Side-chain choices for a minibinder against YjbR

The binder covers a stretch of beta strands on the YjbR protein from Nocardiopsaceae, together with neighboring loops and part of a helix. This surface mixes aromatic, methionine and threonine side chains with charges of both signs. The binder is a helical miniprotein of 92 residues.

Target sequence: MTTDRHAEERALLHTHPSAIEAIAADFPGWEISRERDGARHGAWQAFRDGVALTASSPAGLLVRLEAQELARLQAAHGTRWKVWRTPRYWMATALIDDVEPTLMENTADALEARMSNPRGWGNQARKDGKR

Starting binder sequence: MSAEQVSELKKFMLRFGIKYIDKNYPKEERQETIEKHMSAGYIADLIAEKYGKDTPESLEKFIEEFIEILAKLIPELAKELKEKVKEVLESQ

All the complexes here are computed models, so the outcomes drawn from them are predictions, not measurements. Each round makes one or two swaps in the template, meaning the best design so far. Among the residues named below, those numbered under 80 are the binder's and the rest are the target's.

Round 1 changes lysine 19 to valine in the first helix, where the lysine only grazes target Glu100 and Trp121. The prediction is about level, so the template stays. Val19 rests against Trp121, but the binder shifts and its Arg15 loses a hydrogen bond to the Met104 backbone, which may cancel the gain.

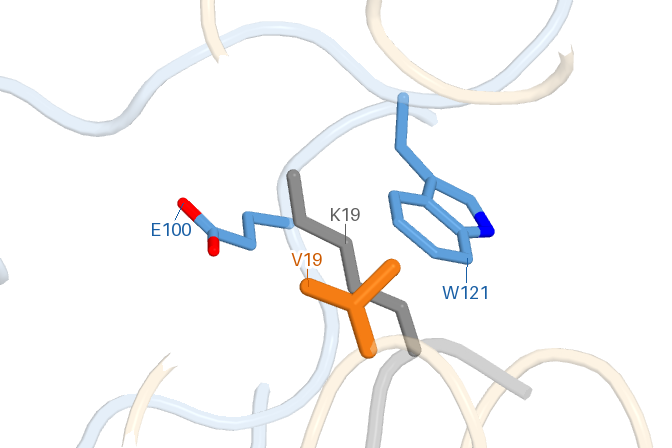
Lysine 19 to valine near Glu100 and Trp121, with the old side chain gray, the new one orange and target residues blue. Each close-up shows one of several predicted models, with close polar atoms joined by dashes; the text counts only contacts that most of the models share.

Round 2 swaps arginine 30 to glutamate in the second helix. The arginine makes only glancing contact with target Pro101. This variant is a far poorer predicted binder, and no reliable binding arrangement emerges. The charge reversal may be responsible, since so light a contact hardly explains the loss.

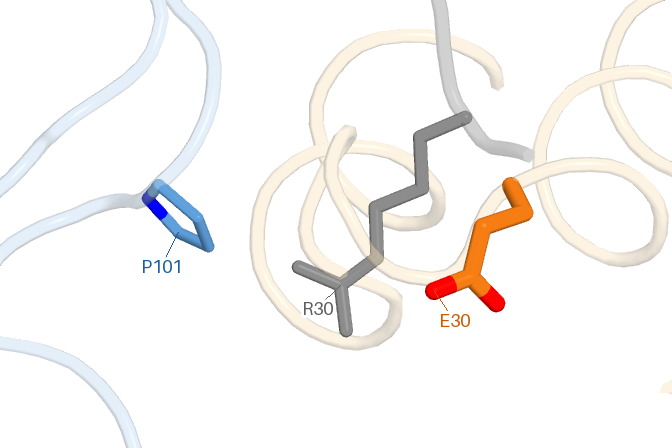
Arginine 30 to glutamate near target Pro101, overlaid on the template's pose.

Round 3 takes isoleucine 18 to asparagine, at a first-helix position lying against target Thr102 and Met104. The calculation strongly disfavors it and cannot place the binder with confidence. A polar amide probably gives up its water here without finding replacement hydrogen bonds.

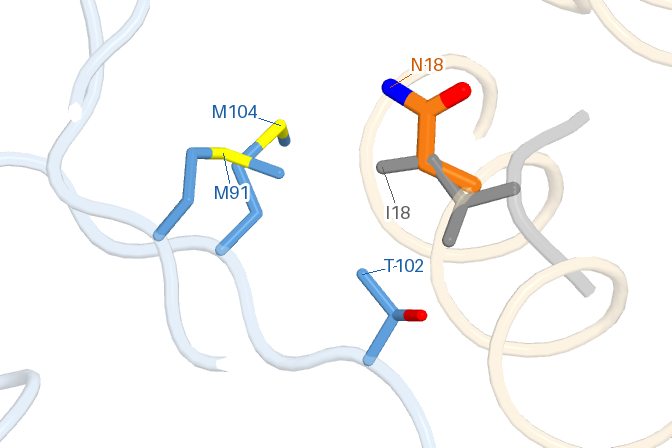
Isoleucine 18 to asparagine near target Met91, Thr102 and Met104, overlaid on the template's pose.

Round 4 combines arginine 15 to proline with lysine 19 to threonine. Arg15 bonds to the target's Met104 backbone and pairs with Glu105, though close to the like charge of Arg114; Lys19 skims Glu100 and Trp121. The pair is predicted to bind worse. In a shifted pose, Pro15 meets Met104, while Thr19 and binder Leu73 meet Trp121. Proline removes the arginine's polar links and may strain the helix, but its effect cannot be separated from the threonine's.

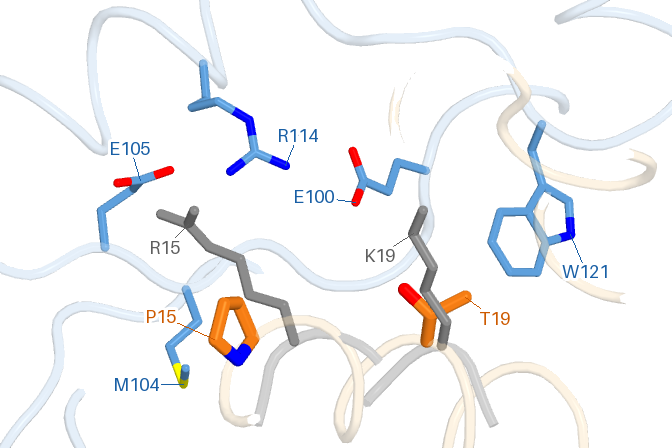
Arginine 15 to proline and lysine 19 to threonine near target Glu100, Met104, Glu105, Arg114 and Trp121.

Round 5 changes aspartate 22 to tyrosine. This first-helix aspartate sits against target Pro101 and hydrogen bonds to both the backbone and side chain of Thr102. The variant comes out far behind in the prediction, with no dependable placement. A bulky ring likely cannot reproduce the compact carboxylate's bonding geometry.

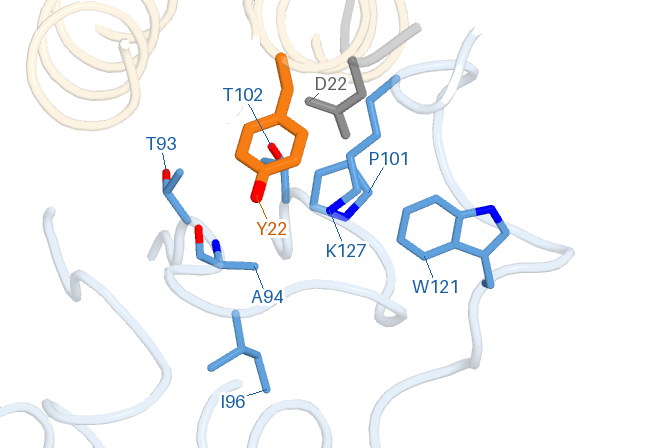
Aspartate 22 to tyrosine among target residues including Pro101, Thr102 and Trp121.

Round 6 pairs lysine 11 to tyrosine with isoleucine 34 to valine. Lys11, in the first helix, brushes target Met104 and Asn106, and Ile34, in the second, leans on Trp84. The result is a better predicted binder and becomes the template. Tyr11 lies against Tyr89 and Met104, and Val34 touches Thr102 as well as Trp84. Binder Lys19 and Lys27 gain salt bridges to Glu100 and Asp97, respectively, Gln31 moves its hydrogen bond from Lys82 to Thr93, and Arg15 loses its backbone bond. A closer fit over the strands is plausible, from either swap or both.

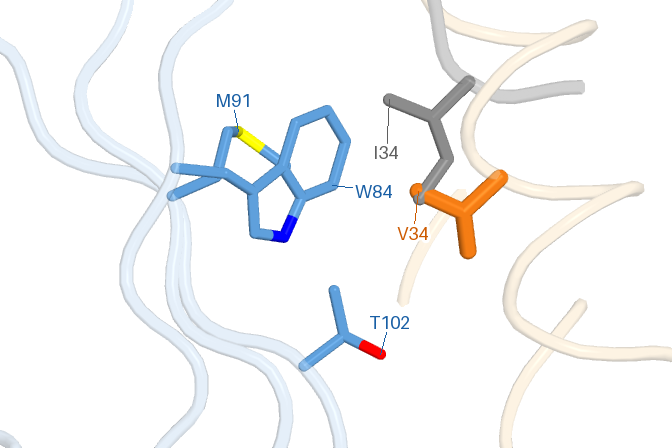
Isoleucine 34 to valine near target Trp84, Met91 and Thr102.

Round 7 tries isoleucine 18 to methionine and glutamine 31 to valine. Ile18 contacts target Thr102 and Met104, while Gln31, in the second helix, touches Trp84 and bonds to Thr93. This is expected to be a much weaker binder, and its position is uncertain. Methionine may fit the isoleucine's space poorly, and valine's side chain cannot hydrogen bond.

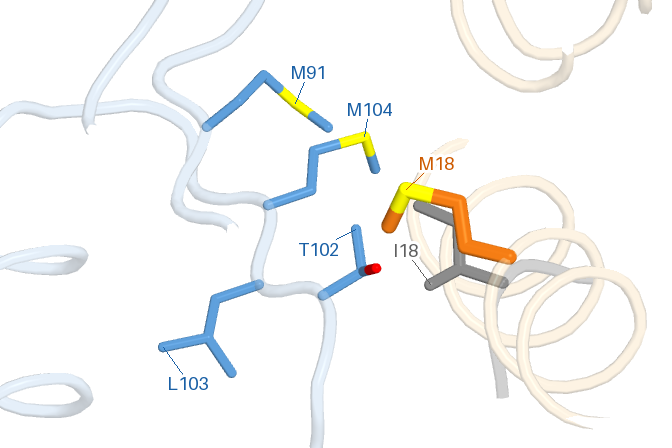
Isoleucine 18 to methionine near target Met91, Thr102, Leu103 and Met104.

Round 8 swaps glutamine 31 to phenylalanine and leucine 59 to phenylalanine. Gln31 engages target Trp84 and Thr93, whereas Leu59, in the third helix, has no consistent target partner. The calculation favors the pair, and both are carried forward. Phe31 spreads across Lys82, Trp84 and Thr93. As the binder shifts, Tyr11 bonds to Glu105 and Arg30 settles against Pro101, though Lys19 loses its salt bridge. The broad ring at 31 is a likely contributor, but Phe59, still without lasting target contact, could act through the fold.

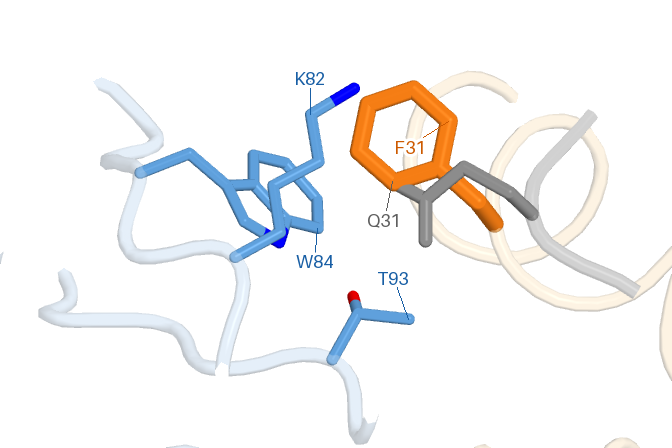
Glutamine 31 to phenylalanine near target Lys82, Trp84 and Thr93.

Round 9 changes aspartate 22 to asparagine and lysine 23 to tyrosine. Asp22 bonds to target Thr102 and touches Pro101 and Trp121; Lys23 just reaches Trp121. Predicted binding is far worse, with no trustworthy complex. Asparagine keeps the aspartate's size but loses its charge, which may matter, although the tyrosine could also be to blame.

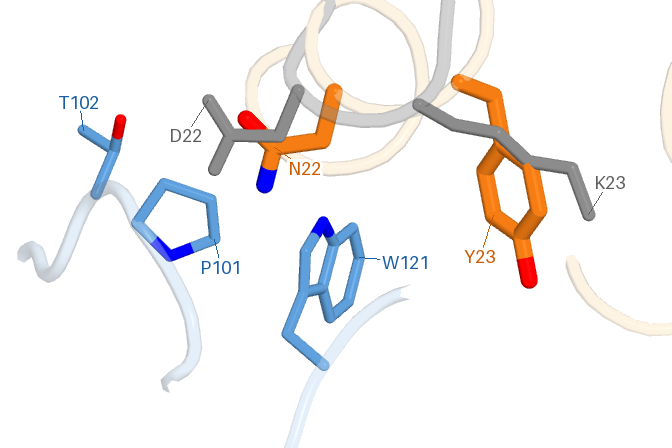
Aspartate 22 to asparagine and lysine 23 to tyrosine near target Pro101, Thr102 and Trp121, overlaid on the template's pose.

Round 10 brings lysine 10 to tryptophan and arginine 30 to lysine. Lys10 grazes target Tyr89, and Arg30 rests on Pro101. The variant falls far behind in the prediction. The pose moves, Trp10 only skims Arg88 and Tyr89, and Lys30 scarcely reaches Pro101. Positive charge alone may not suffice at 30, though the tryptophan clouds that reading.

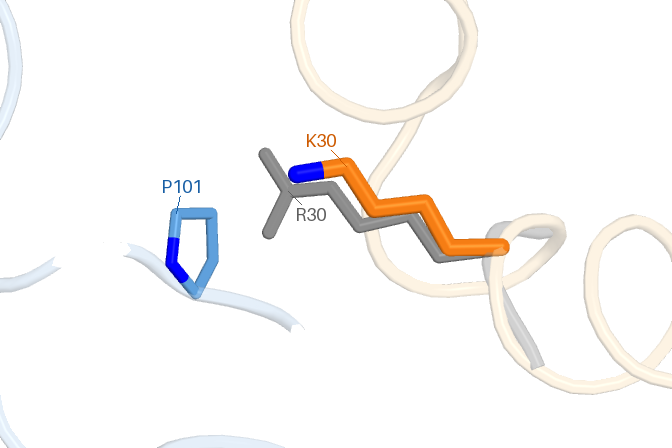
Arginine 30 to lysine near target Pro101, with the template overlaid on the new pose.

Round 11 swaps lysine 19 to leucine, where the lysine again lightly touches target Glu100 and Trp121. It is predicted to bind better and becomes the template. Leu19 nestles against both residues, although Tyr11 leaves Asn106 and Phe31 leaves Thr93. Leucine's longer nonpolar reach may explain the difference from valine, which was tried on another template.

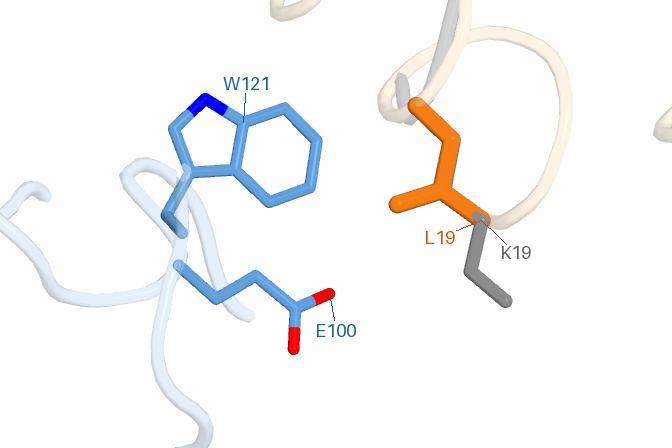
Lysine 19 to leucine near target Glu100 and Trp121.

Round 12 changes tyrosine 11 to lysine and leucine 19 to arginine. Tyr11 contacts target Tyr89 and Met104 and bonds to Glu105, while Leu19 covers Glu100 and Trp121. The pair comes out ahead in the prediction and is kept. Lys11 lies along Tyr89, Met104 and Asn106, and Arg19 forms a salt bridge with Glu100 despite nearby target Arg119. Binder Arg15 regains its Met104 backbone bond and Glu105 salt bridge. This polar network probably outweighs the lost packing, though neither swap can take sole credit.

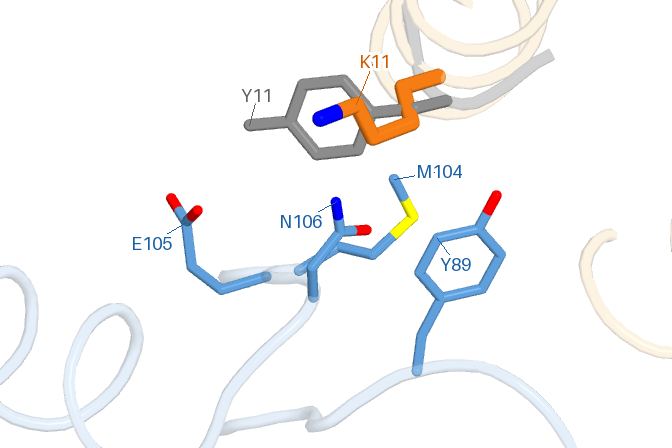
Tyrosine 11 to lysine near target Tyr89, Met104, Glu105 and Asn106.

Round 13 takes aspartate 22 to arginine and phenylalanine 31 to tyrosine. Asp22 holds target Thr102, and Phe31 lies on Lys82 and Trp84. The calculation heavily disfavors this variant and leaves its placement unresolved. A long cation replacing the short acid is the likelier cause, given the other swaps at 22, but the added hydroxyl is not tested alone.

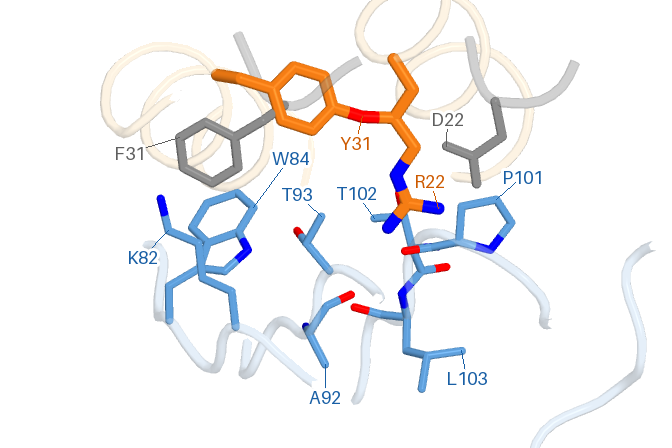
Aspartate 22 to arginine and phenylalanine 31 to tyrosine near target Lys82, Trp84, Pro101 and Thr102, overlaid on the template's pose.

Round 14 combines phenylalanine 31 to glutamate with methionine 38 to leucine. Phe31 covers target Lys82 and Trp84; Met38, further along the second helix, spans Thr86, Tyr89, Met91 and Met104. A much weaker binder is expected. Glu31 touches the ring's former partners and forms a salt bridge with Lys82, while Leu38 misses Tyr89. The new charge pair apparently cannot repay the lost nonpolar contact.

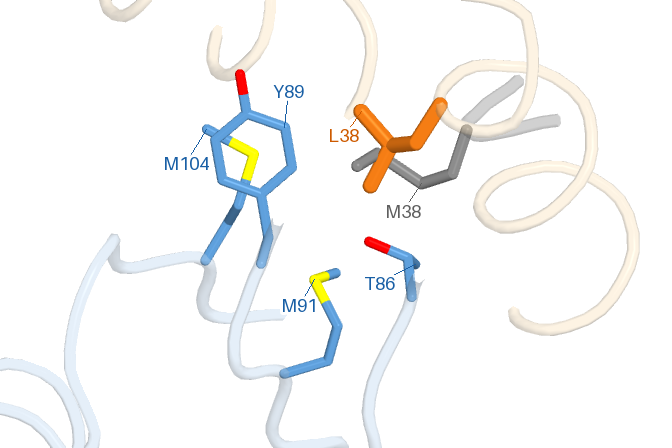
Methionine 38 to leucine near target Thr86, Tyr89, Met91 and Met104.

Round 15 swaps lysine 11 to arginine and aspartate 45 to tyrosine. Lys11 touches target Tyr89, Met104 and Asn106, and second-helix Asp45 pairs with Arg88. This is a far poorer predicted binder. Arg11 keeps only Tyr89, Tyr45 finds no stable partner, and binder Tyr42 and Glu49 also let go of Arg88. Release of that target loop may account for much of the drop.

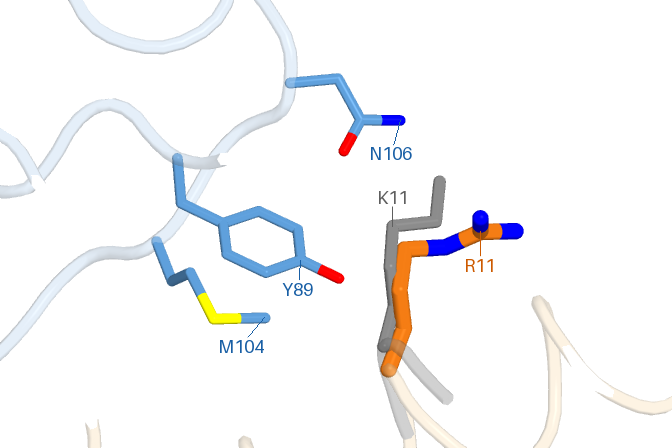
Lysine 11 to arginine near target Tyr89, Met104 and Asn106.

Round 16 changes arginine 15 to tyrosine and arginine 30 to tyrosine. The former links to target Met104 and Glu105, and the latter leans on Pro101. The variant is predicted to bind far worse, with no convincing pose. Tyrosine cannot replace the Glu105 salt bridge, though either swap could drive the loss.

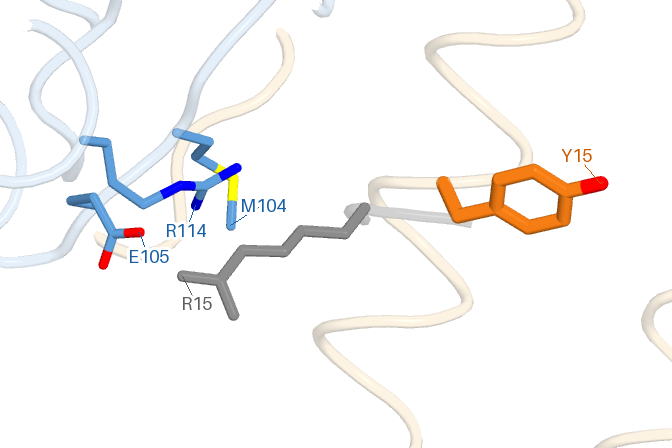
Arginine 15 to tyrosine near target Met104, Glu105 and Arg114, overlaid on the template's pose.

Round 17 takes lysine 23 to leucine, where the lysine lies against target Trp121. It is strongly disfavored by the calculation. Leu23 still touches Trp121, yet binder Tyr42, Asp45 and Glu49 all lose Arg88. The local contacts do not explain this distant effect.

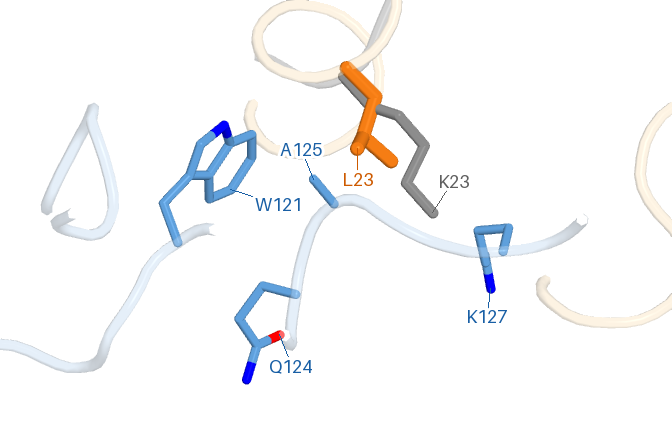
Lysine 23 to leucine near target Trp121, Gln124, Ala125 and Lys127.

Round 18 swaps isoleucine 18 to serine, replacing the side chain seated on target Thr102 and Met104. The prediction puts it far behind, without a reliable placement. Small, polar serine probably leaves this patch unfilled, consistent with a need for isoleucine's shape and nonpolar surface.

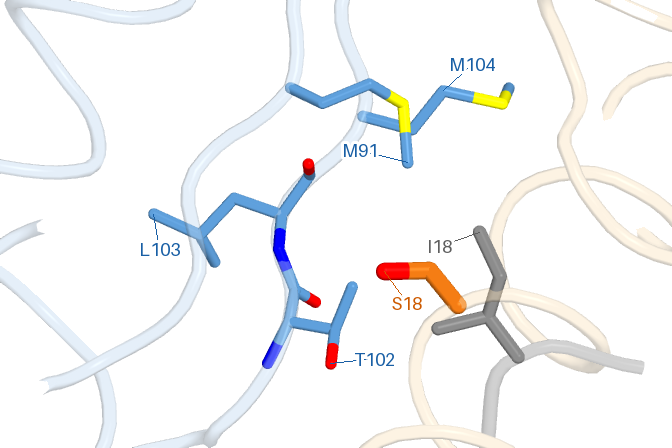
Isoleucine 18 to serine near target Met91, Thr102, Leu103 and Met104, overlaid on the template's pose.

Round 19 pairs phenylalanine 31 to glutamine with methionine 38 to valine. Phe31 contacts target Lys82 and Trp84, and Met38 reaches Thr86, Tyr89, Met91 and Met104. This is expected to be a weaker binder. Gln31 keeps both partners and hydrogen bonds to Lys82, but Val38 retains only Thr86, and binder Lys11 and Arg15 lose their packing against Met104. Thinner coverage of the strands is a plausible cause.

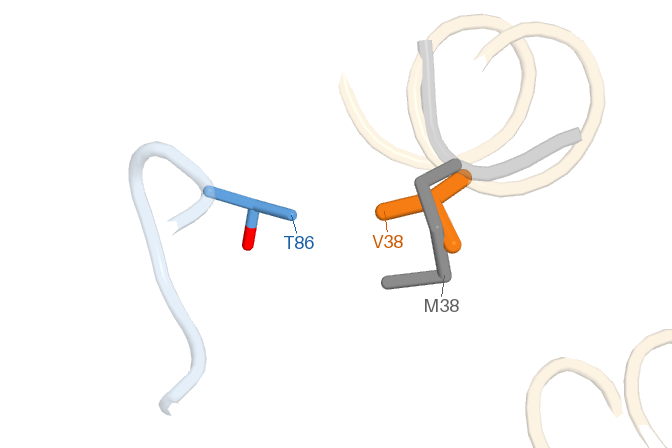
Methionine 38 to valine near target Thr86, with the template overlaid on the new pose.

The best design overall is the template from round 12, a far better predicted binder than the start, with a confidently modeled interface. It differs from the start by Arg19, Phe31, Val34 and Phe59, with position 11 back at lysine.

Final binder sequence: MSAEQVSELKKFMLRFGIRYIDKNYPKEERFETVEKHMSAGYIADLIAEKYGKDTPESFEKFIEEFIEILAKLIPELAKELKEKVKEVLESQ

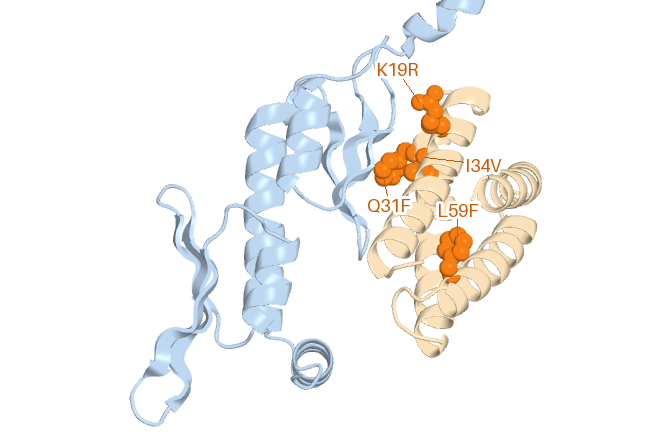
The final complex, with the target pale blue, the binder pale orange and side chains that differ from the start as orange spheres.

The predictions favor a binder that covers the target's strands with well-fitted nonpolar side chains: Ile18 on Thr102 and Met104, Phe31 and Val34 on Trp84, and a long, flexible Met38 reaching Tyr89 and Met91. Beside these they favor a short acid, Asp22, hydrogen bonded to Thr102.

Around that center, the preferred design matches charges, with binder Arg15 at Glu105, Arg19 at Glu100, Lys27 at Asp97, and Asp45 and Glu49 at Arg88. It also keeps long basic side chains at 11, 23 and 30, against Tyr89, Trp121 and Pro101, respectively. Single swaps argue against small polar residues at 18, a bulky ring at 22, leucine at 23 and an acid at 30. Paired swaps suggest, less firmly, that the predictions also disfavor replacing Arg15 or Asp45, making position 31 polar, or shortening Met38.